An arginine that offers both a charged tip and a long aliphatic stem marks one end of the largely helical binding site on the target, Daphnia protein FAM136A. The starting binder was a 65-residue minibinder with two helices. All structures and outcomes described here were computed, and none was measured experimentally.

Target sequence: MAEDAQRRVESALSNFVDEIEKSKLRKMQRTMHLCAAECCSDSTASMNSVHACVEHCTRDVNVAQNFVQNEMGQFQERLQRGVLLCQDKIKEKVGPSPSEGDMKRFRAEFESCAVDCVNYHINQLPSLMQKIKKGLDQA

Starting binder sequence: MSILRRVYYALLAVIIGIFIILEFLDDIDDDDDDDDDDDDDDDDEFDEALEMLRRLFKKSRRVFR

Folding the sequences together gives this model.
């Protein structure tokens, strides 16, 4: 049960990251490397000048990578808040002296809530992909 | 590429960590708590699992700062 859900999550995340790389970041990486190679073509340039040139070539890739990292951080925050909300909902139901049967039921309710939360956020990845692609086009 | 890989592994670790904690809760329910001892251990272990979630989430936020 958990092993199958784990594999589906691994696949969904892998495909998501792979698509961002293939569709947007790979071209930027290529441009960065071509730019850096050109920086190295002038044999009369000083070491510091070549270093500064190469660093300048990385700017657009760094901005794009930071944008993706920030968007994925917000996604993670939303997921975490959803799971913490499950915790809060269950705590509201727990009385001062819950029976063993009550606690078993509450733990099952928390598990169901958390699993649904994970599935919900994984299912939002296509929408997040479109948002990220639009953001990278505006950069 | 290494940033996307780090992002992938950080997200995967959070979600797998959630499933591991849920499996811990299932183990509490299934059997070993049929001791004569008490139900207080079940309450404490549920609270412990919730604290593990909070620690997991705190650790994962560091990756995205």
């Amino acid at each position: 049960m958990a092993e199958d859900a784990q594999r589906r999550v691994e696949s969904a995340l892998s495909n998501f990251v792979d698509e961002i790389e293939k569709s947007k970041l790979r071209k930027m990486q290529r441009t960065m490397h071509l730019c850096a190679a050109e920086c190295c073509s002038d044999s009369t340039a000083s070491m510091n000048s070549v270093h500064a040139c190469v660093e300048h070539c990385t700017r657009d890739v760094n901005v794009a990578q930071n944008f993706v990292q920030n968007e994925m951080g917000q996604f993670q925050e939303r997921l975490q808040r959803g799971v913490l909300l499950c915790q809060d909902k269950i705590k509201e139901k727990v009385g001062p002296s819950p029976s063993e049967g009550d606690m078993k039921r509450f733990r099952a309710e928390f598990e169901s809530c958390a699993v649904d939360c994970v599935n919900y956020h994984i299912n939002q990845l296509p929408s997040l992909m479109q948002k990220i692609k639009k953001g990278l086009d505006q950069a | 590429m290494s940033i996307l890989r780090r992002v992938y592994y950080a997200l995967l670790a959070v979600i797998i960590g959630i499933f591991i904690i849920l499996e811990f809760l299932d183990d509490i329910d299934d059997d070993d708590d049929d001791d004569d001892d008490d139900d207080d251990d079940d309450d404490d272990e549920f609270d412990e699992a919730l604290e593990m979630l909070r620690r997991l989430f705190k650790k994962s936020r560091r990756v995205f700062r």

Substitutions always refer to the binder, and the residues they contact belong to the target.

## Step 1

In E23S+D42E+L50V+R54K, E23 had grazed target A2, and L50 had rested against Q87 and F110. D42 and R54 had faced like charges, target E100 and K91. Predicted binding stayed about level, and the starting design remained the current lead. E42 formed a salt bridge with R107 and K54 met L84, but V50 lost F110, so gains and losses may have cancelled.

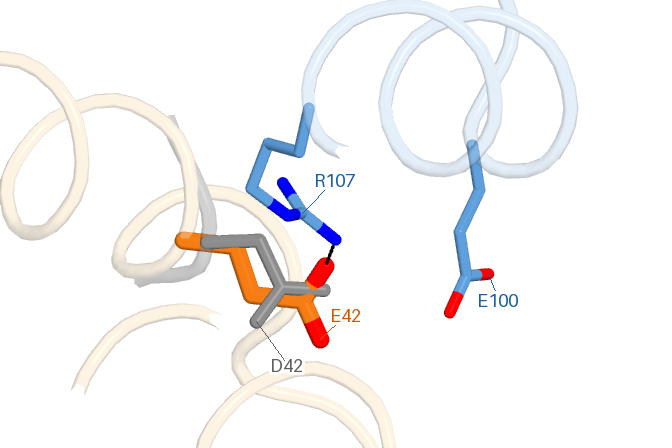
D42E near target E100 and R107, with the old side chain gray, the new one orange and target residues blue. Throughout, dashed lines are the polar contacts of just the one model drawn; the discussion ignores those that don't recur across predictions.

## Step 2

L11I+D26R changed a leucine lying against target L13, M72, F75 and Q76, and an aspartate near target E111. Incorporating the pair boosted predicted affinity, and it became the current lead. I11 kept the same neighbors, while R26 only brushed E111. Relief of charge repulsion plausibly helped, although neither substitution was tested alone.

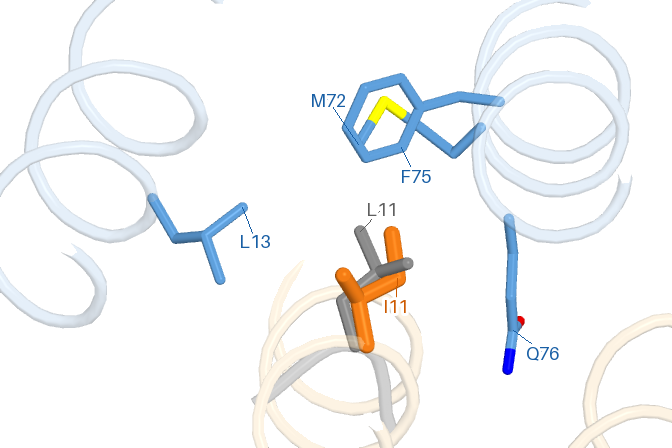
L11I among target L13, M72, F75 and Q76.

## Step 3

Y8N+I15L+F19W+D29S altered Y8 (against target L13, S14 and V17), I15 (V9 and L79), F19 (A5, Q6 and V118) and D29 (K104, plus a salt bridge to R107). The variant lost much of its predicted affinity and was dropped. It could not be placed reliably on the target. Removing both an aromatic contact and a salt bridge may have contributed.

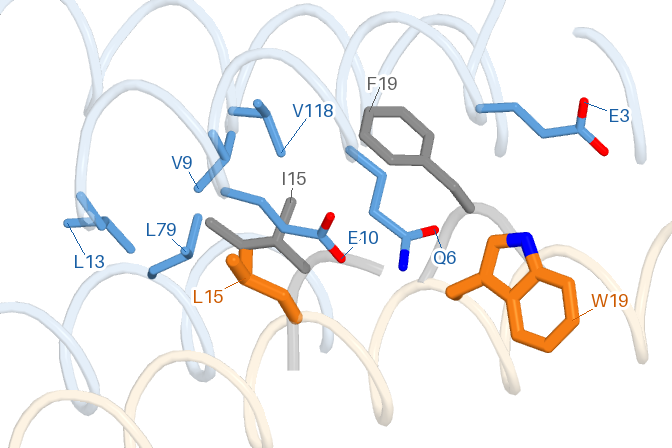
I15L and F19W near target Q6, V9, L13, L79 and V118.

## Step 4

In L22I+D32A+D42Q, L22 had contacted target F110, E111 and A114, while both aspartates lay near E100. The computed verdict was essentially unchanged binding, so the current lead stood. I22 retained only E111, A32 made no lasting contact, and Q42 skimmed E100 and R107. Reduced repulsion may have offset the lost packing.

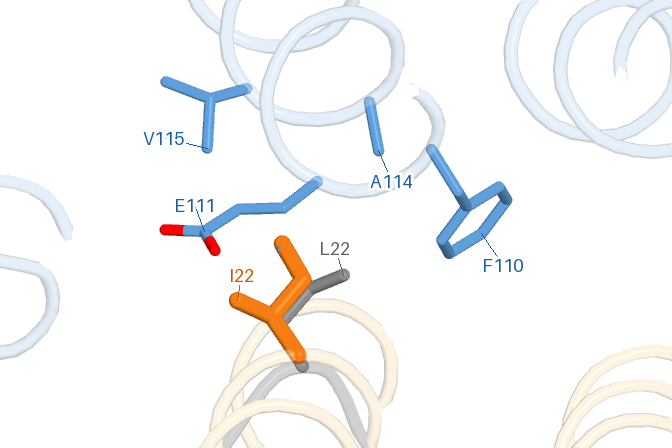
L22I beside target F110, E111, A114 and V115.

## Step 5

D32Y+D42I replaced the same two aspartates near target E100. Following these substitutions, the binder was predicted to bind about as strongly as before, and they were not kept. Y32 leaned on E100 and I42 just reached R107. Repulsion here therefore seemed to cost little.

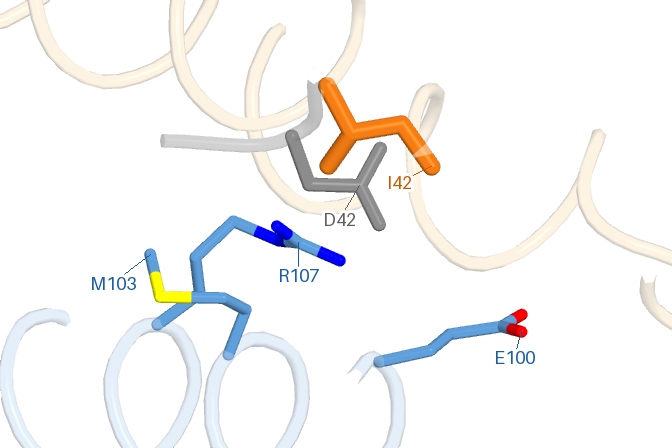
D42I near target E100, M103 and R107.

## Step 6

L4R+I15L+D29E+F64Y involved L4 (against target V17, E21 and L25), I15 (V9 and L79), D29 (K104 and R107) and F64 (M72, G73 and Q76). The effect on predicted binding was strongly negative, and the set was discarded. No dependable binding mode emerged. Arginine may have suited the partly nonpolar surroundings of position 4 poorly, though I15L and a change at D29 were also shared with step 3.

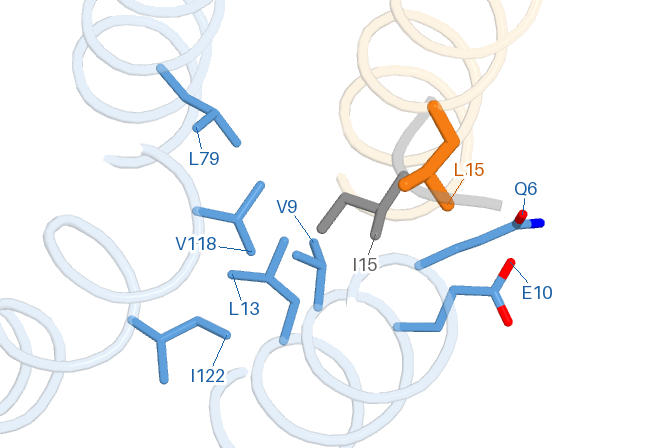
I15L near target V9, L13, L79 and V118.

## Step 7

In L25E+R26M, binder L25 had lain against target R107 and F110, with R26 at the edge of E111. Predicted binding went down sharply, leaving the current lead in place. The variant's position on the target was unresolved. It probably suffered from placing a carboxylate beside F110 while removing the positive charge near E111.

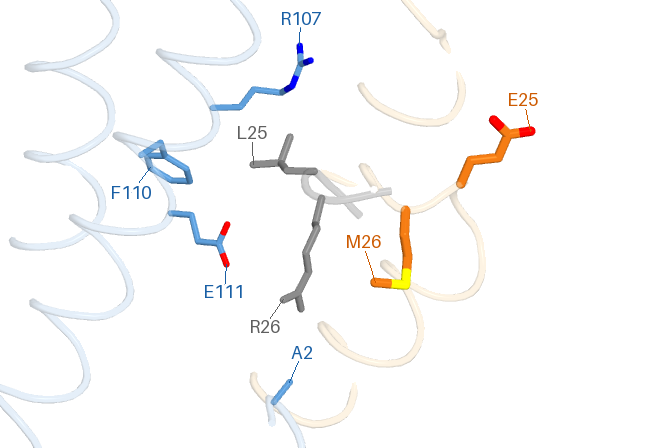
L25E and R26M laid onto the earlier design's pose, near target R107, F110 and E111.

## Step 8

V7L+L22I+R54N changed V7 (against target Q69 and M72), L22 (F110, E111 and A114) and R54 (L84, with a hydrogen bond to Q87). Incorporating them raised predicted affinity, and the variant became the current lead. L7 kept its partners, N54 preserved the hydrogen bond, and I22 again touched only E111. Since L22I had appeared in a neutral step, a better fit by L7 or removal of charge near target K91 seemed likelier explanations.

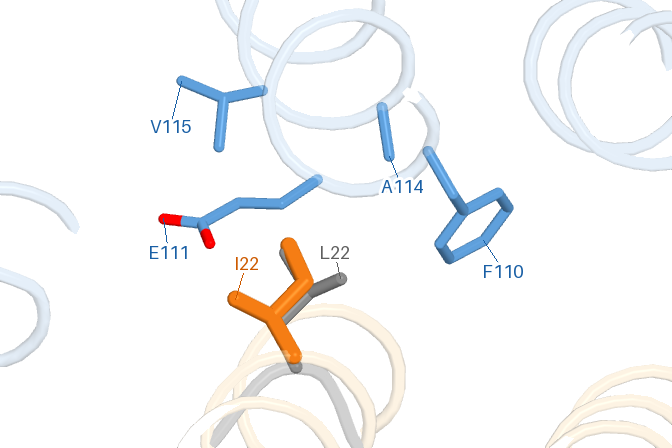
L22I near target F110, E111, A114 and V115.

## Step 9

In M1I+L50F+L53Y, binder M1 had contacted target E21, L50 had contacted Q87 and F110, and L53 had lightly touched V83, Q87 and F110. The variant lost predicted affinity and was set aside. F50 added V83 and L84, and Y53 hydrogen-bonded to Q80. However, binder F46 lost I90 and R107, and N54 lost its bond to Q87, suggesting that the two new rings displaced their neighbors.

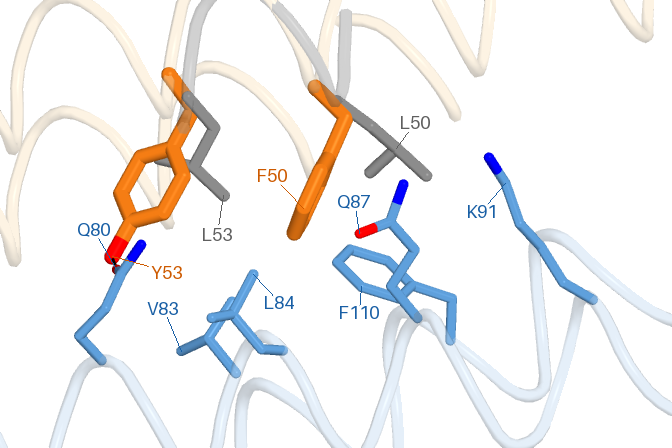
L50F and L53Y near target Q80, V83, L84, Q87 and F110.

## Step 10

Y8E+A10R+R26H+F57W replaced Y8 (against target L13, S14 and V17), A10 (grazing Q76), R26 (by now salt-bridged to E111) and F57 (against Q80, V83 and L84). The computed verdict was greatly reduced binding, and the current lead was retained. E8 kept its neighbors but offered them an acid instead of a ring, H26 traded the salt bridge for a hydrogen bond, and W57 touched only Q80. Binder L4 also lost V17 and E21. Poorer nonpolar packing on both helices was a likely cause.

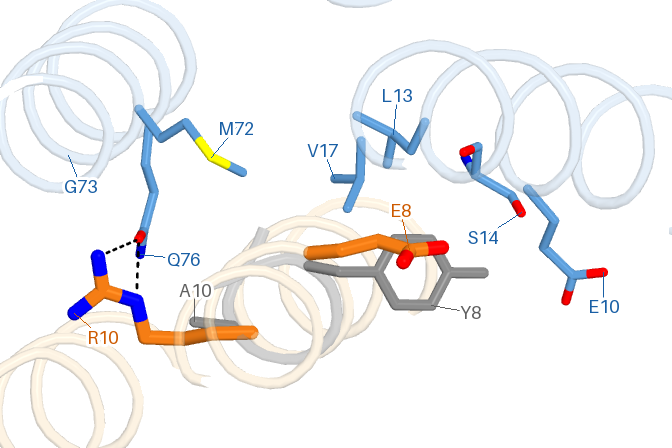
Y8E and A10R near target L13, S14, V17 and Q76.

## Step 11

E23K+D29Q+F46K+F57Q altered E23 (against target A2), D29 (K104 and R107), F46 (I90, R107 and F110) and F57 (Q80, V83 and L84). Afterwards the binder was expected to bind far more weakly, and the set was dropped. No credible placement was obtained, plausibly because two aromatic contacts became polar as the D29 salt bridge was removed.

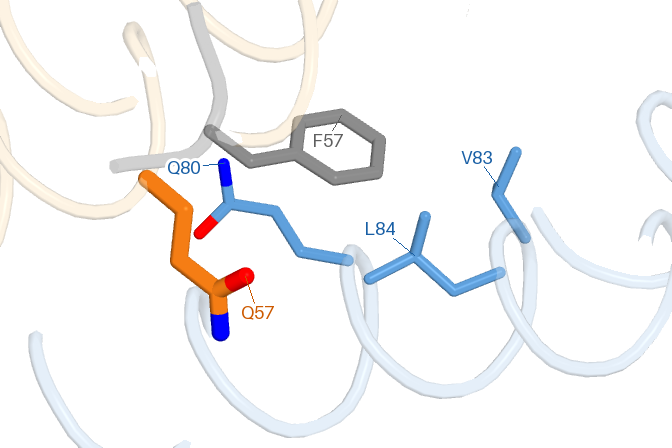
F57Q beside target Q80, V83 and L84.

## Step 12

In I16L+F46W+D47T+F57M, I16 had touched target Q6 and D47 had no regular partner. F46 and F57 had lain over target I90 and V83, respectively, and their neighbors. The effect on predicted binding was negative, so nothing was carried forward. W46 added M103, and M57 kept the phenylalanine's partners. Yet binder L50 lost F110, D29 lost K104 and N54 lost its bond to Q87, perhaps because the bulkier tryptophan shifted the helices.

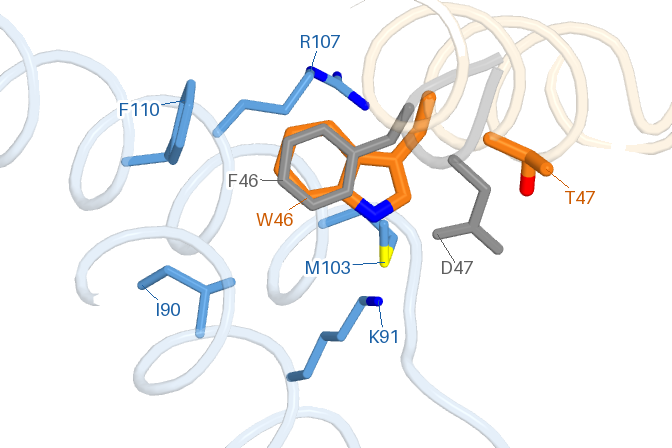
F46W and D47T near target I90, K91, M103, R107 and F110.

## Step 13

I22W+V63Q+F64H changed I22 (against target E111), V63 (brushing Q69) and F64 (M72, G73 and Q76). Predicted binding fell steeply, and the variant was discarded. It had no well-defined bound arrangement. Tryptophan may have crowded position 22, and histidine may have covered M72 less effectively.

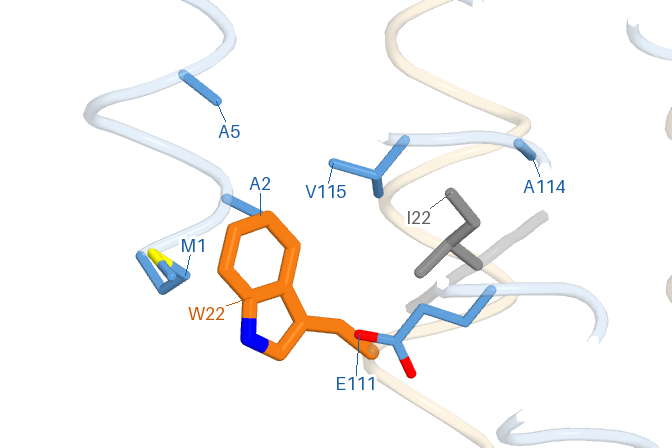
I22W laid onto the earlier design's pose, near target A2, A5, E111, A114 and V115.

## Step 14

In F19M+L25R, F19 had covered target A5, Q6 and V9, while binder L25 had lain against R107 and F110. Incorporating the pair greatly reduced predicted affinity, and the current lead stood. M19 kept only A5. R25 gained A108 and a salt bridge to E111 but left F110. The new ion pair apparently could not repay the lost nonpolar packing.

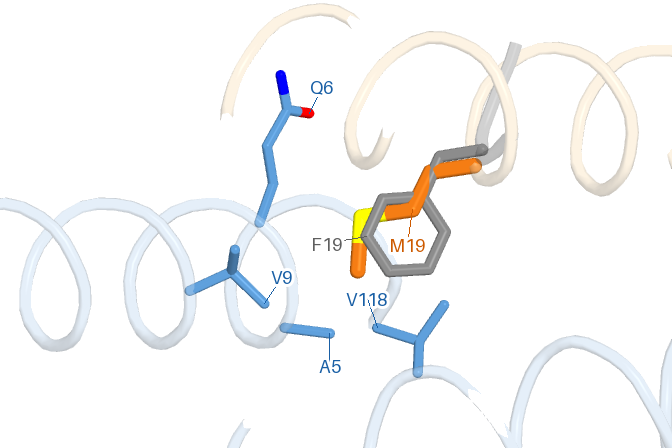
F19M near target A5, Q6, V9 and V118.

## Step 15

I16E+I22F+F46D+F64L replaced I16 (against target Q6), I22 (E111), F46 (I90, R107 and F110) and F64 (M72, G73 and Q76). The variant lost a great deal of predicted affinity and was not kept. Its placement was uncertain. An aspartate facing nonpolar I90 and F110 was one likely liability among several.

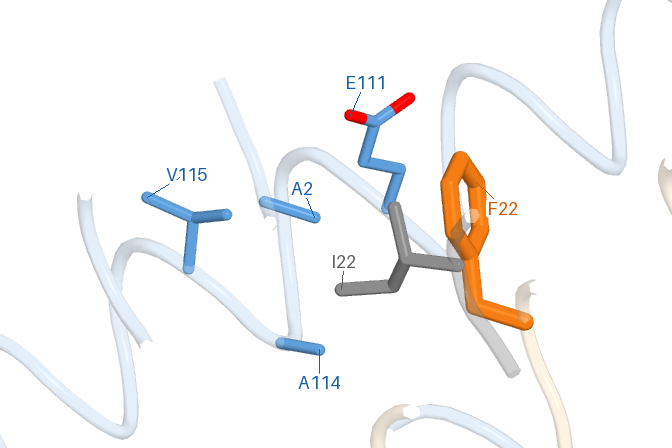
I22F near target A2, E111, A114 and V115.

## Step 16

In D39G+D43K+F46M+L50F, D39 had lacked a steady partner and D43 had touched target M103. F46 had contacted I90, R107 and F110, and L50 had contacted Q87 and F110. The computed verdict was improved binding, making this the current lead. G39 formed a backbone-to-backbone hydrogen bond with P98, and K43 reached V94, P98 and M103, extending the interface onto a target loop. M46 lay against I90 and M103, and F50 against Q87, K91 and F110. Flexible methionine may have made room for F50, which in step 9 had accompanied two other rings, F46 and Y53.

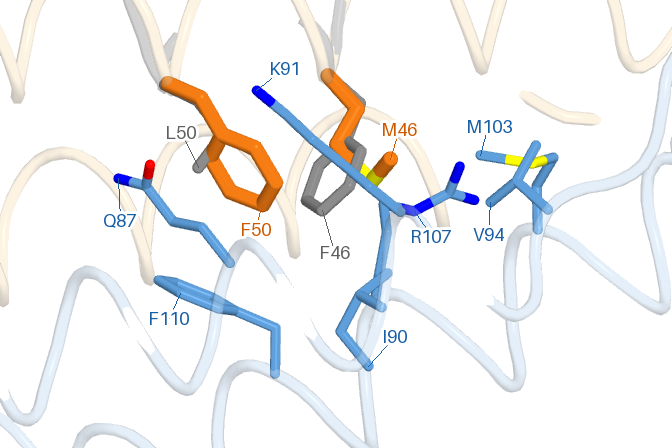
F46M and L50F near target Q87, I90, K91, M103 and F110.

## Step 17

L7F+I22R+D42W+K43S changed L7 (against target Q69 and M72), I22 (E111), D42 (near E100, touching M103 and salt-bridged to R107) and K43 (V94, P98 and M103). The resulting binder was predicted to bind much more weakly and was dropped. F7 reached F16, M72 and F75, but binder Y8, I11 and I15 lost V17, M72 and L79, respectively, as though the ring had displaced the helix. R22 still touched E111, W42 gave up the salt bridge, and S43 merely grazed V94.

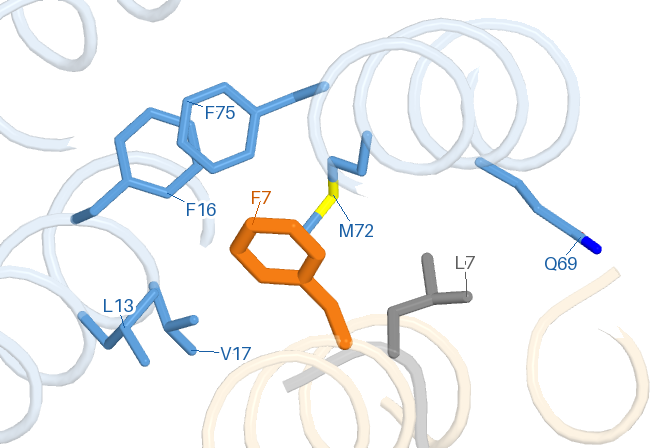
L7F among target L13, F16, V17, Q69, M72 and F75.

## The resulting design

The best design came from step 16 and also carried the substitutions from steps 2 and 8. Its predicted binding was far better than that of the starting binder, and its interface was modelled with confidence.

Final binder sequence: MSILRRLYYAILAVIIGIFIIIEFLRDIDDDDDDDDDDGDDDKDEMDEAFEMLNRLFKKSRRVFR

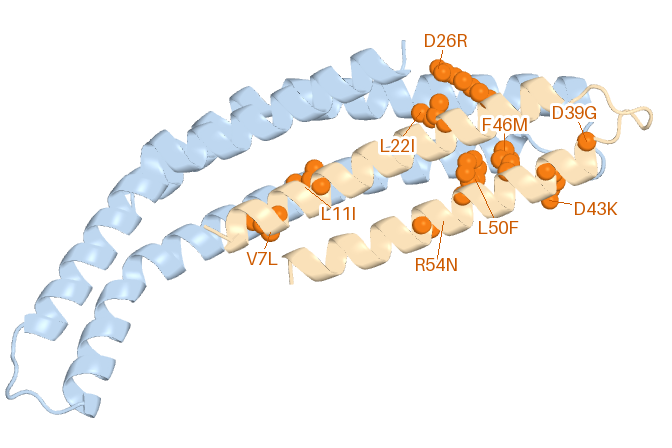
The final complex, with the target pale blue, the binder pale orange and side chains that differ from the start as orange spheres.

## What the predictions favored

Because substitutions came in groups, preferences at single positions remained inferences. On the binder's first helix, the predictions favored aliphatic residues at 4, 7, 11 and 15, against target V17, M72, F75 and L79, with aromatic Y8 and F19 near target L13 and A5. Leucine or isoleucine suited position 22, and leucine at 25 covered target F110. Binder R26 and D29 complemented target E111 and R107.

On the second helix, the favored arrangement placed G39 and K43 against the target loop around P98, and M46 with F50 over target I90 and F110. Binder N54 hydrogen-bonded to target Q87, while F57 and F64 covered target V83 and M72.

The predictions argued against charged residues at binder positions 4, 8, 25 and 46, large side chains at 22, extra rings at 7 or 53, and replacement of I15, F19, D29, F57 or F64. Removing acidic residues near target E100 brought no clear benefit, and new contacts tended not to help when established packing was lost.